A seminar on one binding site: refining a minibinder against a YtkA-like domain

The residue to watch at this site is a valine on a loop of the target, a small greasy knob between more polar neighbors. The target is the YtkA-like domain-containing protein from Paenibacillus ginsengarvi, and the binder is an 87-residue minibinder.

Target sequence: MYAVSIESPEQIKIKEVFSMTATLLNSSSNRVAIRHASKLFKFIIKDSKGKRVNVIAMADVGKVGPFGTNETLTEQYEYKLESPGQYEVSAIAVFQIGDGEHQENYELETNKLVIEVMR

Starting binder sequence: GILINLDGKKRLYIYLDVSDPDRPIPTISVLLPGEDEPVRVEFDEKEYILNFAVKSEEKADRVAKVVNEHWPEIMELVPEIEPYLEN

Folding the sequences together gives this model.
């Protein structure tokens, strides 16, 4: 009913600002109301040992809007990595569909990608 | 708490907020460039989220940038966070 994905560069250099894009698709046949925090996606970057290297900021702001059939919502996340090696990236969409007593909670994780960080 | 002095104009202070002694809350206090007052944020060390009580997304993103720039140093200090009670 809802699908998520992430795109990122395959190779970057250390200290190079890069961008990842995460996408949420409404593949249902329904136009719905969607609600989420200040950010729709929690982007996750882990080093080769599996250690999380980034934090996500959430302001005290809720967002609500329409979400039509076949519509997408995207977020971009910029970061810079200081050490070479392989990093695993993904993102988690956290959102609610519907209103009042019929609100449904979703937490969907994207595919995982590997970024190679070169000297 | 533990103080990290950044470039002489911004500071990062990490402590355990014990205002409610039954609910200690890891907290980061960041003094941003050009500001006279620090921004305080609750840190969810399990989810890696900075939760703000303010509605400014721009200010939240500026704090996150500072924290991410110094993240390895911060994570080495988290097990040593000391209690602090701010008025």
């Amino acid at each position: 009913m809802y699908a998520v994905s992430i795109e990122s560069p395959e190779q970057i250099k250390i200290k190079e600002v890069f961008s990842m894009t995460a996408t949420l698709l409404n593949s249902s046949s329904n136009r719905v109301a969607i609600r989420h925090a200040s950010k729709l996606f929690k982007f996750i970057i882990k080093d080769s040992k599996g250690k999380r290297v980034n934090v996500i900021a959430m302001a005290d702001v809720g967002k609500v809007g329409p979400f039509g059939t076949n519509e997408t919502l995207t977020e971009q996340y910029e970061y810079k990595l200081e050490s070479p090696g392989q990093y695993e990236v993904s993102a988690i969409a956290v959102f609610q569909i519907g209103d009042g007593e019929h609100q449904e909670n979703y937490e969907l994780e994207t595919n995982k990608l590997v970024i190679e960080v070169m000297r | 708490g533990i103080l990290i002095n950044l470039d002489g104009k911004k500071r990062l202070y990490i402590y355990l907020d014990v205002s409610d002694p039954d609910r200690p809350i890891p907290t980061i206090s960041v003094l941003l460039p050009g500001e006279d007052e620090p921004v305080r944020v609750e840190f969810d060390e399990k989810e890696y989220i900075l939760n703000f009580a303010v509605k400014s997304e721009e200010k939240a993103d500026r704090v996150a940038k500072v924290v991410n720039e110094h993240w390895p140093e911060i994570m080495e200090l988290v097990p040593e966070i000391e209690p602090y009670l701010e008025n």

That valine is V55. In the starting model, binder residues Y48, L50, V67 and W71 packed against it. Around it lay target strand residues I56 to A59, lysines K39, K42 and K63, and the acidic D60. The binder offered one edge strand, residues 48 to 52, and one helix, which began near E57. Every structure here was predicted, and the verdicts on binding were computed from those predictions, not measured. Each mutant was built on the best design so far, which I will call the incumbent.

1. The first mutant was Y48I, on the binder's edge strand. Y48 packed on the target's R52 and V55 and shared a backbone H-bond with I56. The affinity of the Y48I variant, set against the incumbent, was predicted to come out behind, so the starting design stayed. I48 still packed on V55 but lost R52 and the backbone H-bond. Probably the smaller, non-aromatic side chain covered less of the target.

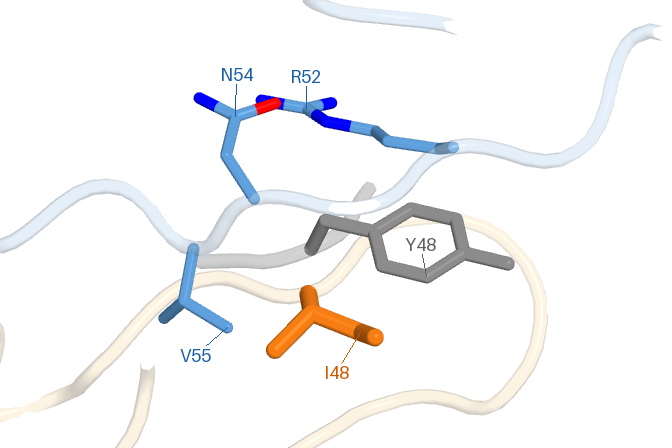
Close-up of Y48I with target residues R52, N54 and V55; the old side chain is gray, the new one orange and the target blue. In every panel, a dashed line is a polar contact in that particular model; only those that persist from model to model count as bonds in the text.

2. The next mutant was Y48N + N51L + D61F. Y48 had the contacts just described, N51 only grazed the target's M58, and D61, on the helix, formed a salt bridge with K39. The computed entry for this trio listed its effect on binding as strongly unfavorable, and the incumbent stayed. The model found no reliable placement, so there were no new contacts to read. Losing the negative charge opposite K39 may have contributed, but the three mutations were not separated.

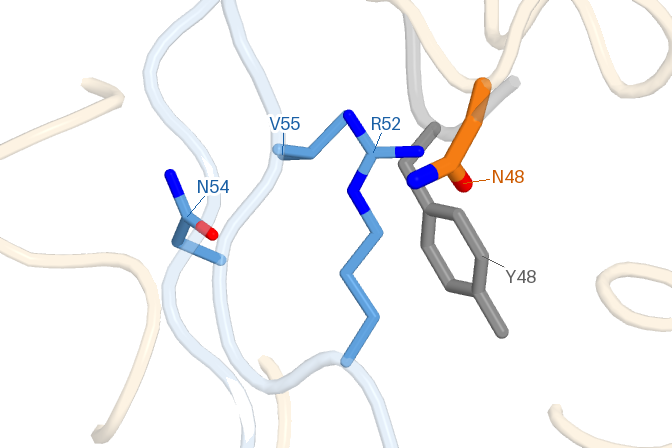
Close-up of Y48N with target residues R52, N54 and V55.

3. Then came F52I + A53V + A60N. F52 shared a backbone H-bond with the target's M58, A53 sat lightly against D60, and A60, on the helix, packed on A59. Probably, by the model's reckoning, the trio left the binder binding the target less tightly, and it was not carried forward. I52 kept its backbone H-bond and added one with D60, while N60 still packed on A59. Elsewhere, D61 lost its salt bridge with K39, which may be part of the cost.

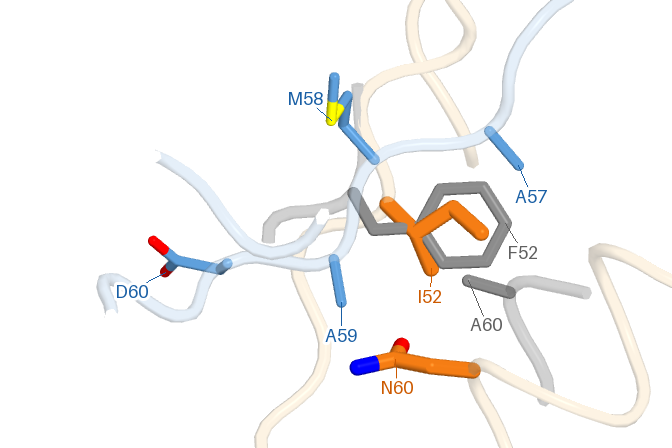
Close-up of F52I and A60N with target residues A57, M58, A59 and D60.

4. The fourth mutant was K55M + S56L + N68F. K55 formed a salt bridge with the target's D60, S56 made only slight contact with A59, and N68, on the helix, hydrogen-bonded to Y79 and to the backbone of V55. With this trio adopted, the binder was predicted to bind the target about as before; the incumbent was kept. M55 and L56 had only marginal contact with V61, but F68 packed on V55 and A57. That new greasy contact may have offset the lost polar ones.

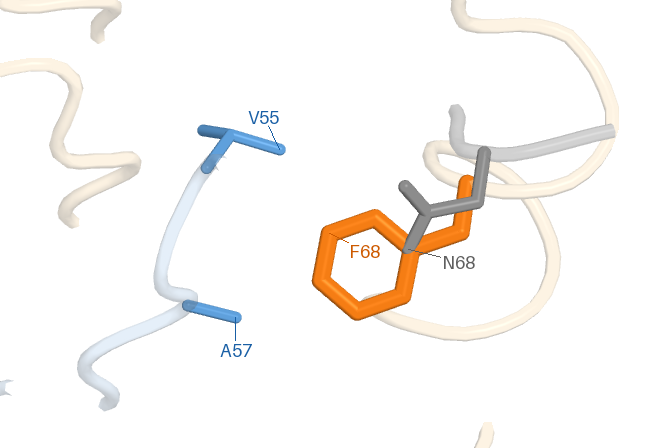
Close-up of N68F with target residues V55 and A57, the old binder laid onto the new pose.

5. Next was F43L + A53E + A60K. F43 lay at the margin of V55, A53 at the margin of D60, and A60 packed on A59. The affinity of this variant, set against the incumbent, was predicted to come out far behind, and the incumbent stayed. No trustworthy pose emerged. E53 would have brought a negative charge toward D60, a plausible source of repulsion, though the trio cannot assign blame.

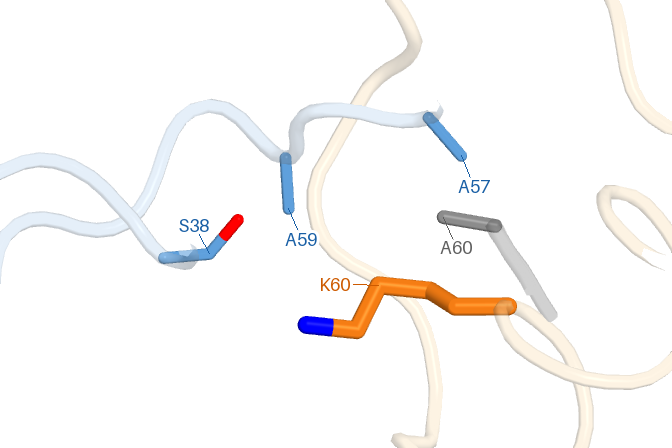
Close-up of A60K with target residues S38, A57 and A59.

6. Position 48 returned alone, as Y48G. The tyrosine still had its packing on R52 and V55 and its backbone H-bond with I56. The computed entry for Y48G listed its effect on binding as unfavorable, and the incumbent held. G48 kept the backbone H-bond but none of the packing. Glycine has no side chain to cover R52 and V55, which probably explains the loss.

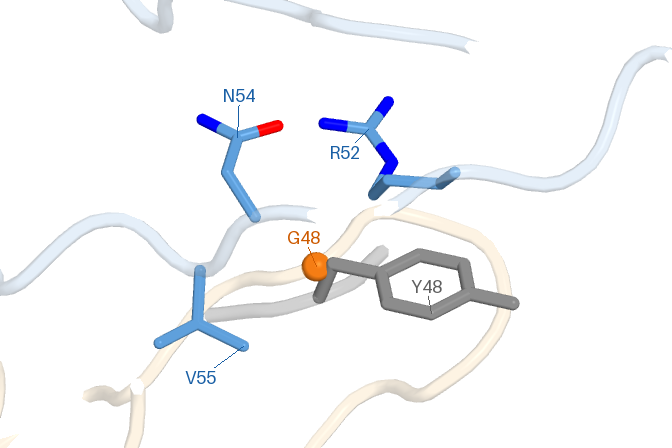
Close-up of Y48G with target residues R52, N54 and V55.

7. The seventh mutant was N68E, on the helix. N68 packed on the target's Y79 and hydrogen-bonded to it and to the backbone of V55. Probably, the model indicated, N68E left the binder binding the target more tightly, and it became the new incumbent. E68 formed a salt bridge with K39, packed on I56, and made a side-chain H-bond to the backbone of A57. The likeliest reason is charge: an acid now faced a lysine.

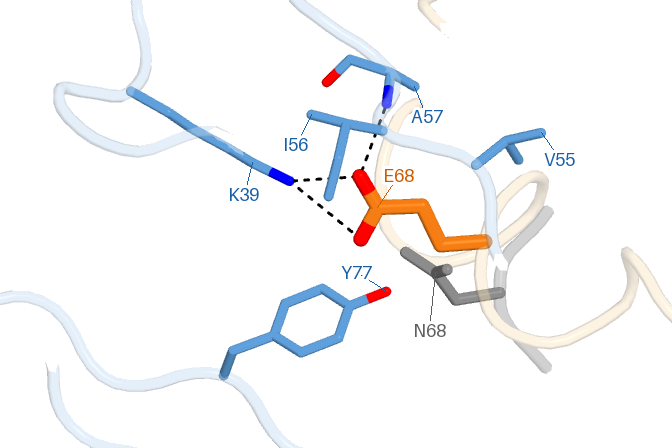
Close-up of N68E with target residues K39, V55, I56, A57 and Y77, the old binder laid onto the new pose.

8. On that background came I49E + N51M + E68Y. I49 packed on the target's K42, N51 skimmed M58, and E68 had its new salt bridge with K39. With this trio adopted, the binder was predicted to bind the target much more loosely, and the incumbent stayed. The prediction settled on no dependable pose. Tyrosine cannot replace the charge of E68 opposite K39, a possible factor among three.

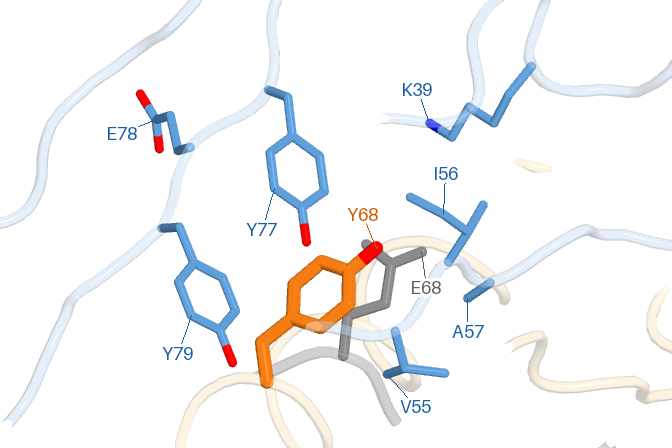
Close-up of E68Y with target residues K39, V55, I56, A57, Y77, E78 and Y79.

9. L50H was tested alone. L50, mid-strand, packed on the target's V55 and A57 and shared backbone H-bonds with I56 and M58. The affinity of the L50H variant, set against the incumbent, was predicted to come out far behind, so L50 remained. The modelled pose was too uncertain to give new contacts. A polar ring probably suits this greasy patch less well than leucine does.

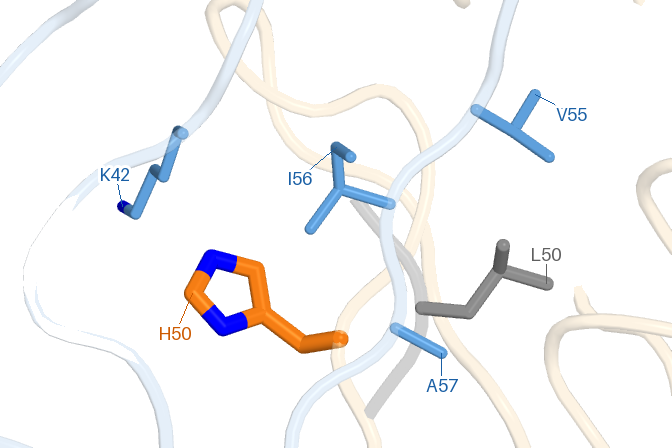
Close-up of L50H with target residues K42, V55, I56 and A57.

10. The tenth mutant was Y48N + I49T + F52Y, all on the edge strand. Y48 packed on R52 and V55, I49 packed on K42, and F52 packed on A57, M58 and A59. The computed entry for this trio listed its effect on binding as favorable, and all three mutations entered the new incumbent. N48 only brushed R52, T49 still packed on K42, and Y52 kept every listed contact of F52. The backbone of E47 gained an H-bond to K42, but these contacts do not clearly explain the gain.

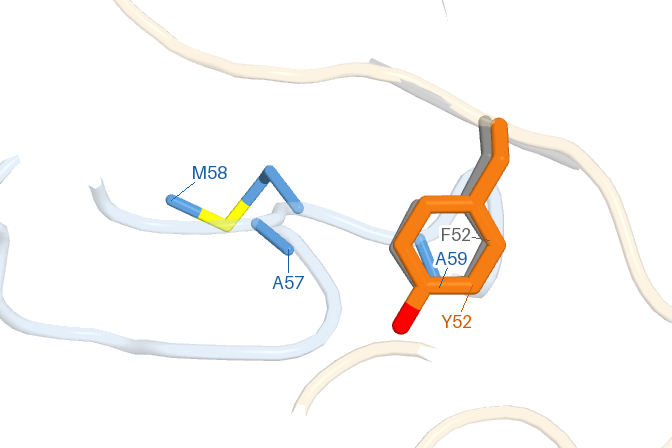
Close-up of F52Y with target residues A57, M58 and A59.

11. Next was E47V + A60M + W71V. E47 formed a salt bridge with the target's K42, A60 lay close to A59 with little contact, and W71, on the helix, packed on N54 and V55. Probably, by computed ranking, the trio left the binder binding the target far less tightly, and the incumbent stayed. The pose shifted. M60 packed on A57, M58 and A59, but V47 and V71 had only faint contacts. Losing the E47 charge opposite K42 may have mattered; the trio does not isolate it.

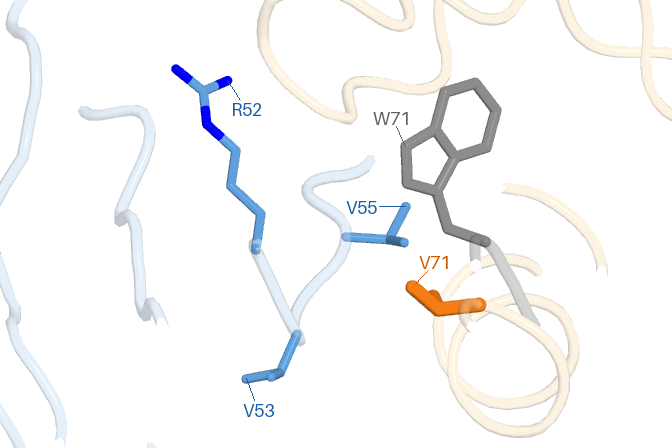
Close-up of W71V with target residues R52, V53 and V55, the old binder laid onto the new pose.

12. The twelfth mutant was K10A + F43Y + N51Y. Neither K10 nor F43 held a steady contact with the target, and N51 reached M58 only weakly. With these mutations adopted, the binder was predicted to bind the target more tightly, and all three were carried forward. Y43 packed on V55 and Y51 on M58, while A10 remained without contact. N48 now packed on R52 and made a side-chain H-bond to the backbone of N54. The two tyrosine rings plausibly added useful cover.

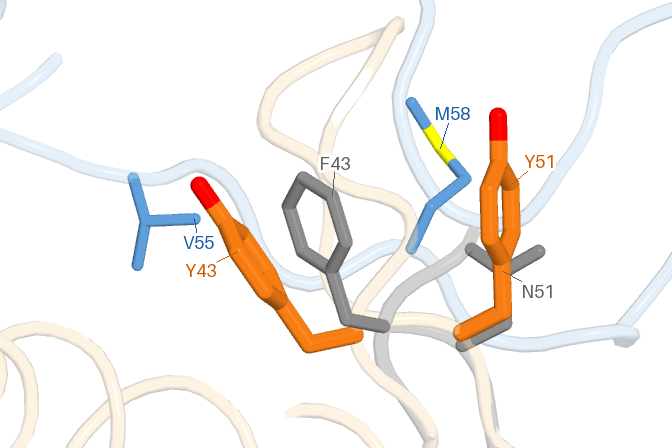
Close-up of N51Y and F43Y with target residues V55 and M58.

13. Then came T49V + Y52A + W71F. T49 hydrogen-bonded to K42, Y52 packed on A57, M58 and A59, and W71 packed on N54 and V55. The affinity of this variant, set against the incumbent, was predicted to come out far behind, and the incumbent stayed. V49 packed on K42 and M58, A52 kept only its backbone H-bonds with M58 and D60, and F71 found no steady partner. Lost aromatic packing is a likely contributor.

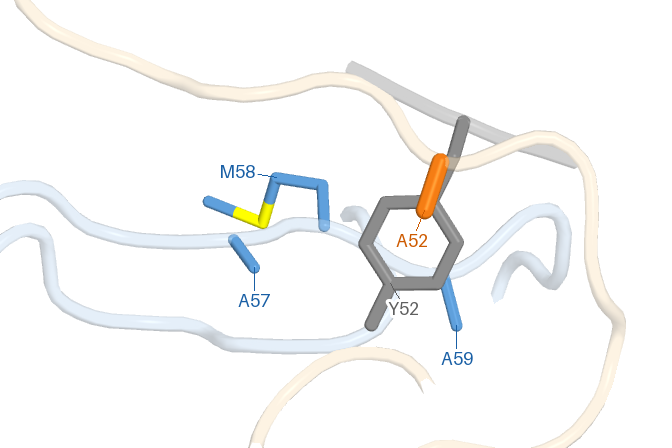
Close-up of Y52A with target residues A57, M58 and A59.

14. The next mutant was Y43L + K46L + V54H. Y43 packed on V55, K46 had slight contact with R52, and V54 lay loosely near A59, D60 and V61. The computed entry for this trio listed its effect on binding as strongly unfavorable, and it was set aside. The binder adopted a different pose, in which none of the three new residues held a steady contact. That displacement hides what each mutation did.

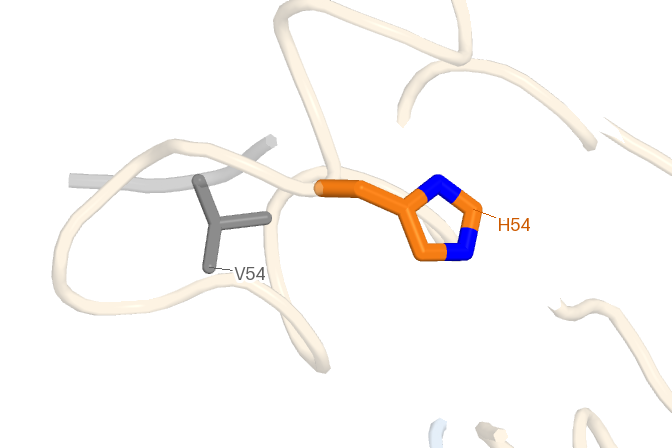
Close-up of V54H, the old binder laid onto the new pose, with no target residue close enough to be drawn.

15. Next was L50E + A64W + W71H. L50 packed on V55 and A57, A64 sat at the fringe of K39 and A57, and W71 packed on N54 and V55. Probably, the prediction suggested, the trio left the binder binding the target far less tightly, and the incumbent stayed. Again the pose could not be trusted. A charged side chain in place of L50 would suit the greasy patch poorly, though its share is unknown.

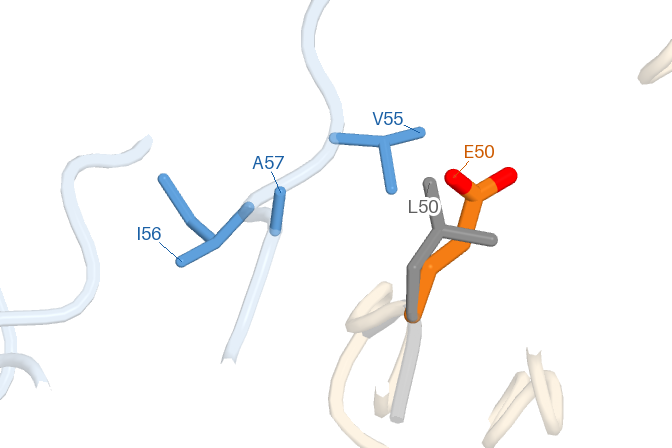
Close-up of L50E with target residues V55, I56 and A57.

16. E68I tested the helix position alone. E68 held its salt bridge with K39, packed on V55, I56 and A57, and hydrogen-bonded to the backbone of A57. With E68I adopted, the binder was predicted to bind the target much more loosely, so E68 stayed. I68 packed only on V55. Isoleucine can supply grease but no charge for K39, the probable reason for the loss.

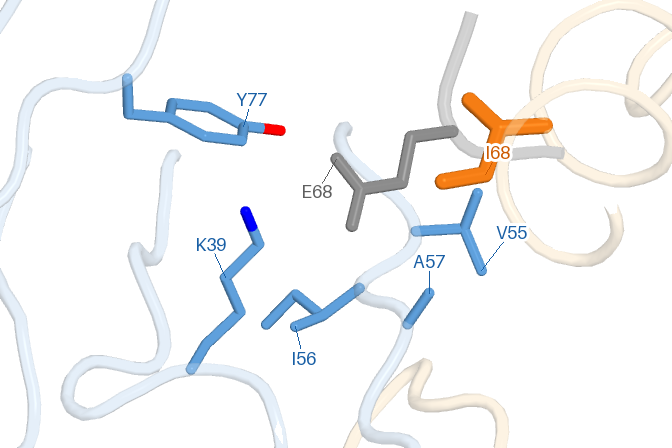
Close-up of E68I with target residues K39, V55, I56, A57 and Y77.

17. A53D followed, in the loop after the edge strand. A53 had only light contact with the target's D60. The affinity of the A53D variant, set against the incumbent, was predicted to come out about even, and A53 was retained. D53 packed on D60, but it placed two negative charges close together. Any benefit from the added contact may have been cancelled by repulsion.

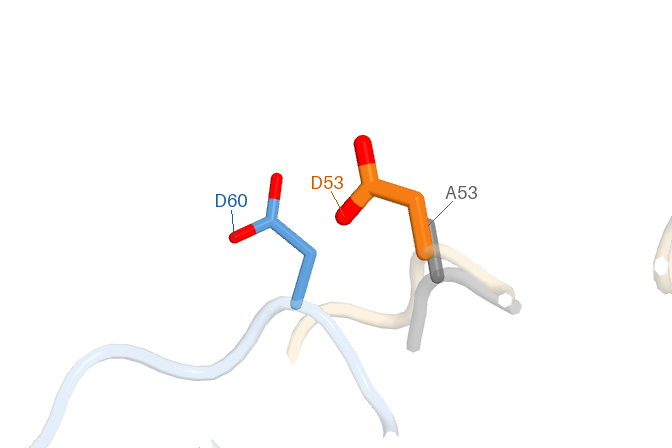
Close-up of A53D with target residue D60.

The best design overall was therefore the twelfth mutant, carrying N68E, Y48N + I49T + F52Y and K10A + F43Y + N51Y. Its predicted binding ranked far above that of the starting design.

Final binder sequence: GILINLDGKARLYIYLDVSDPDRPIPTISVLLPGEDEPVRVEYDEKENTLYYAVKSEEKADRVAKVVEEHWPEIMELVPEIEPYLEN

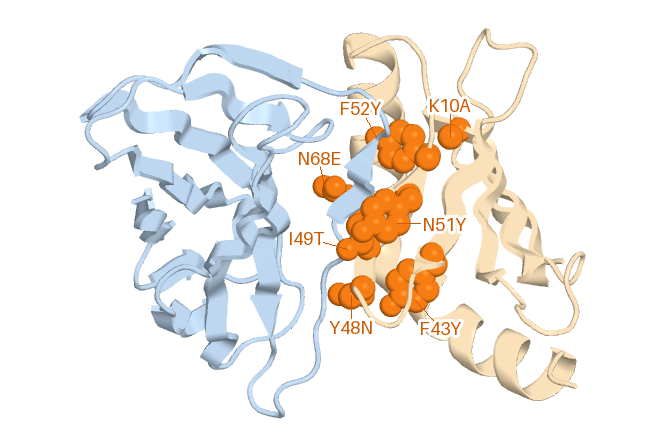
The whole final complex, with the target pale blue, the binder pale orange and the side chains that differ from the start shown as orange spheres.

What does this target want from a binder? The predictions favor an acid at 68, facing K39: E68 beat both asparagine and isoleucine in single swaps. They favor a greasy side chain at 50, against V55 and A57; histidine alone failed there, and glutamate failed in company.

At 52 and 71, they lean toward large aromatics. Y52 covers A57, M58 and A59, while W71 covers N54 and V55. Every smaller replacement at these positions lost, but always alongside other mutations. Tyrosines at 43 and 51, against V55 and M58, arrived in a winning group, so their separate worth is unproven.

Position 48 needs care. Tyrosine beat isoleucine and glycine one at a time, yet asparagine entered with T49 and Y52 and later bonded to N54. E47 is worth keeping opposite K42, though its one replacement was tested in a trio. E57 pairs with K63 in the final model but was never varied.

The predictions advise against putting polar or charged groups at 50, or giving up the acid at 68. Near D60, added negative charge brought no gain. Beyond that, combined mutations leave shared blame, and only experiment can show whether any of these designs binds.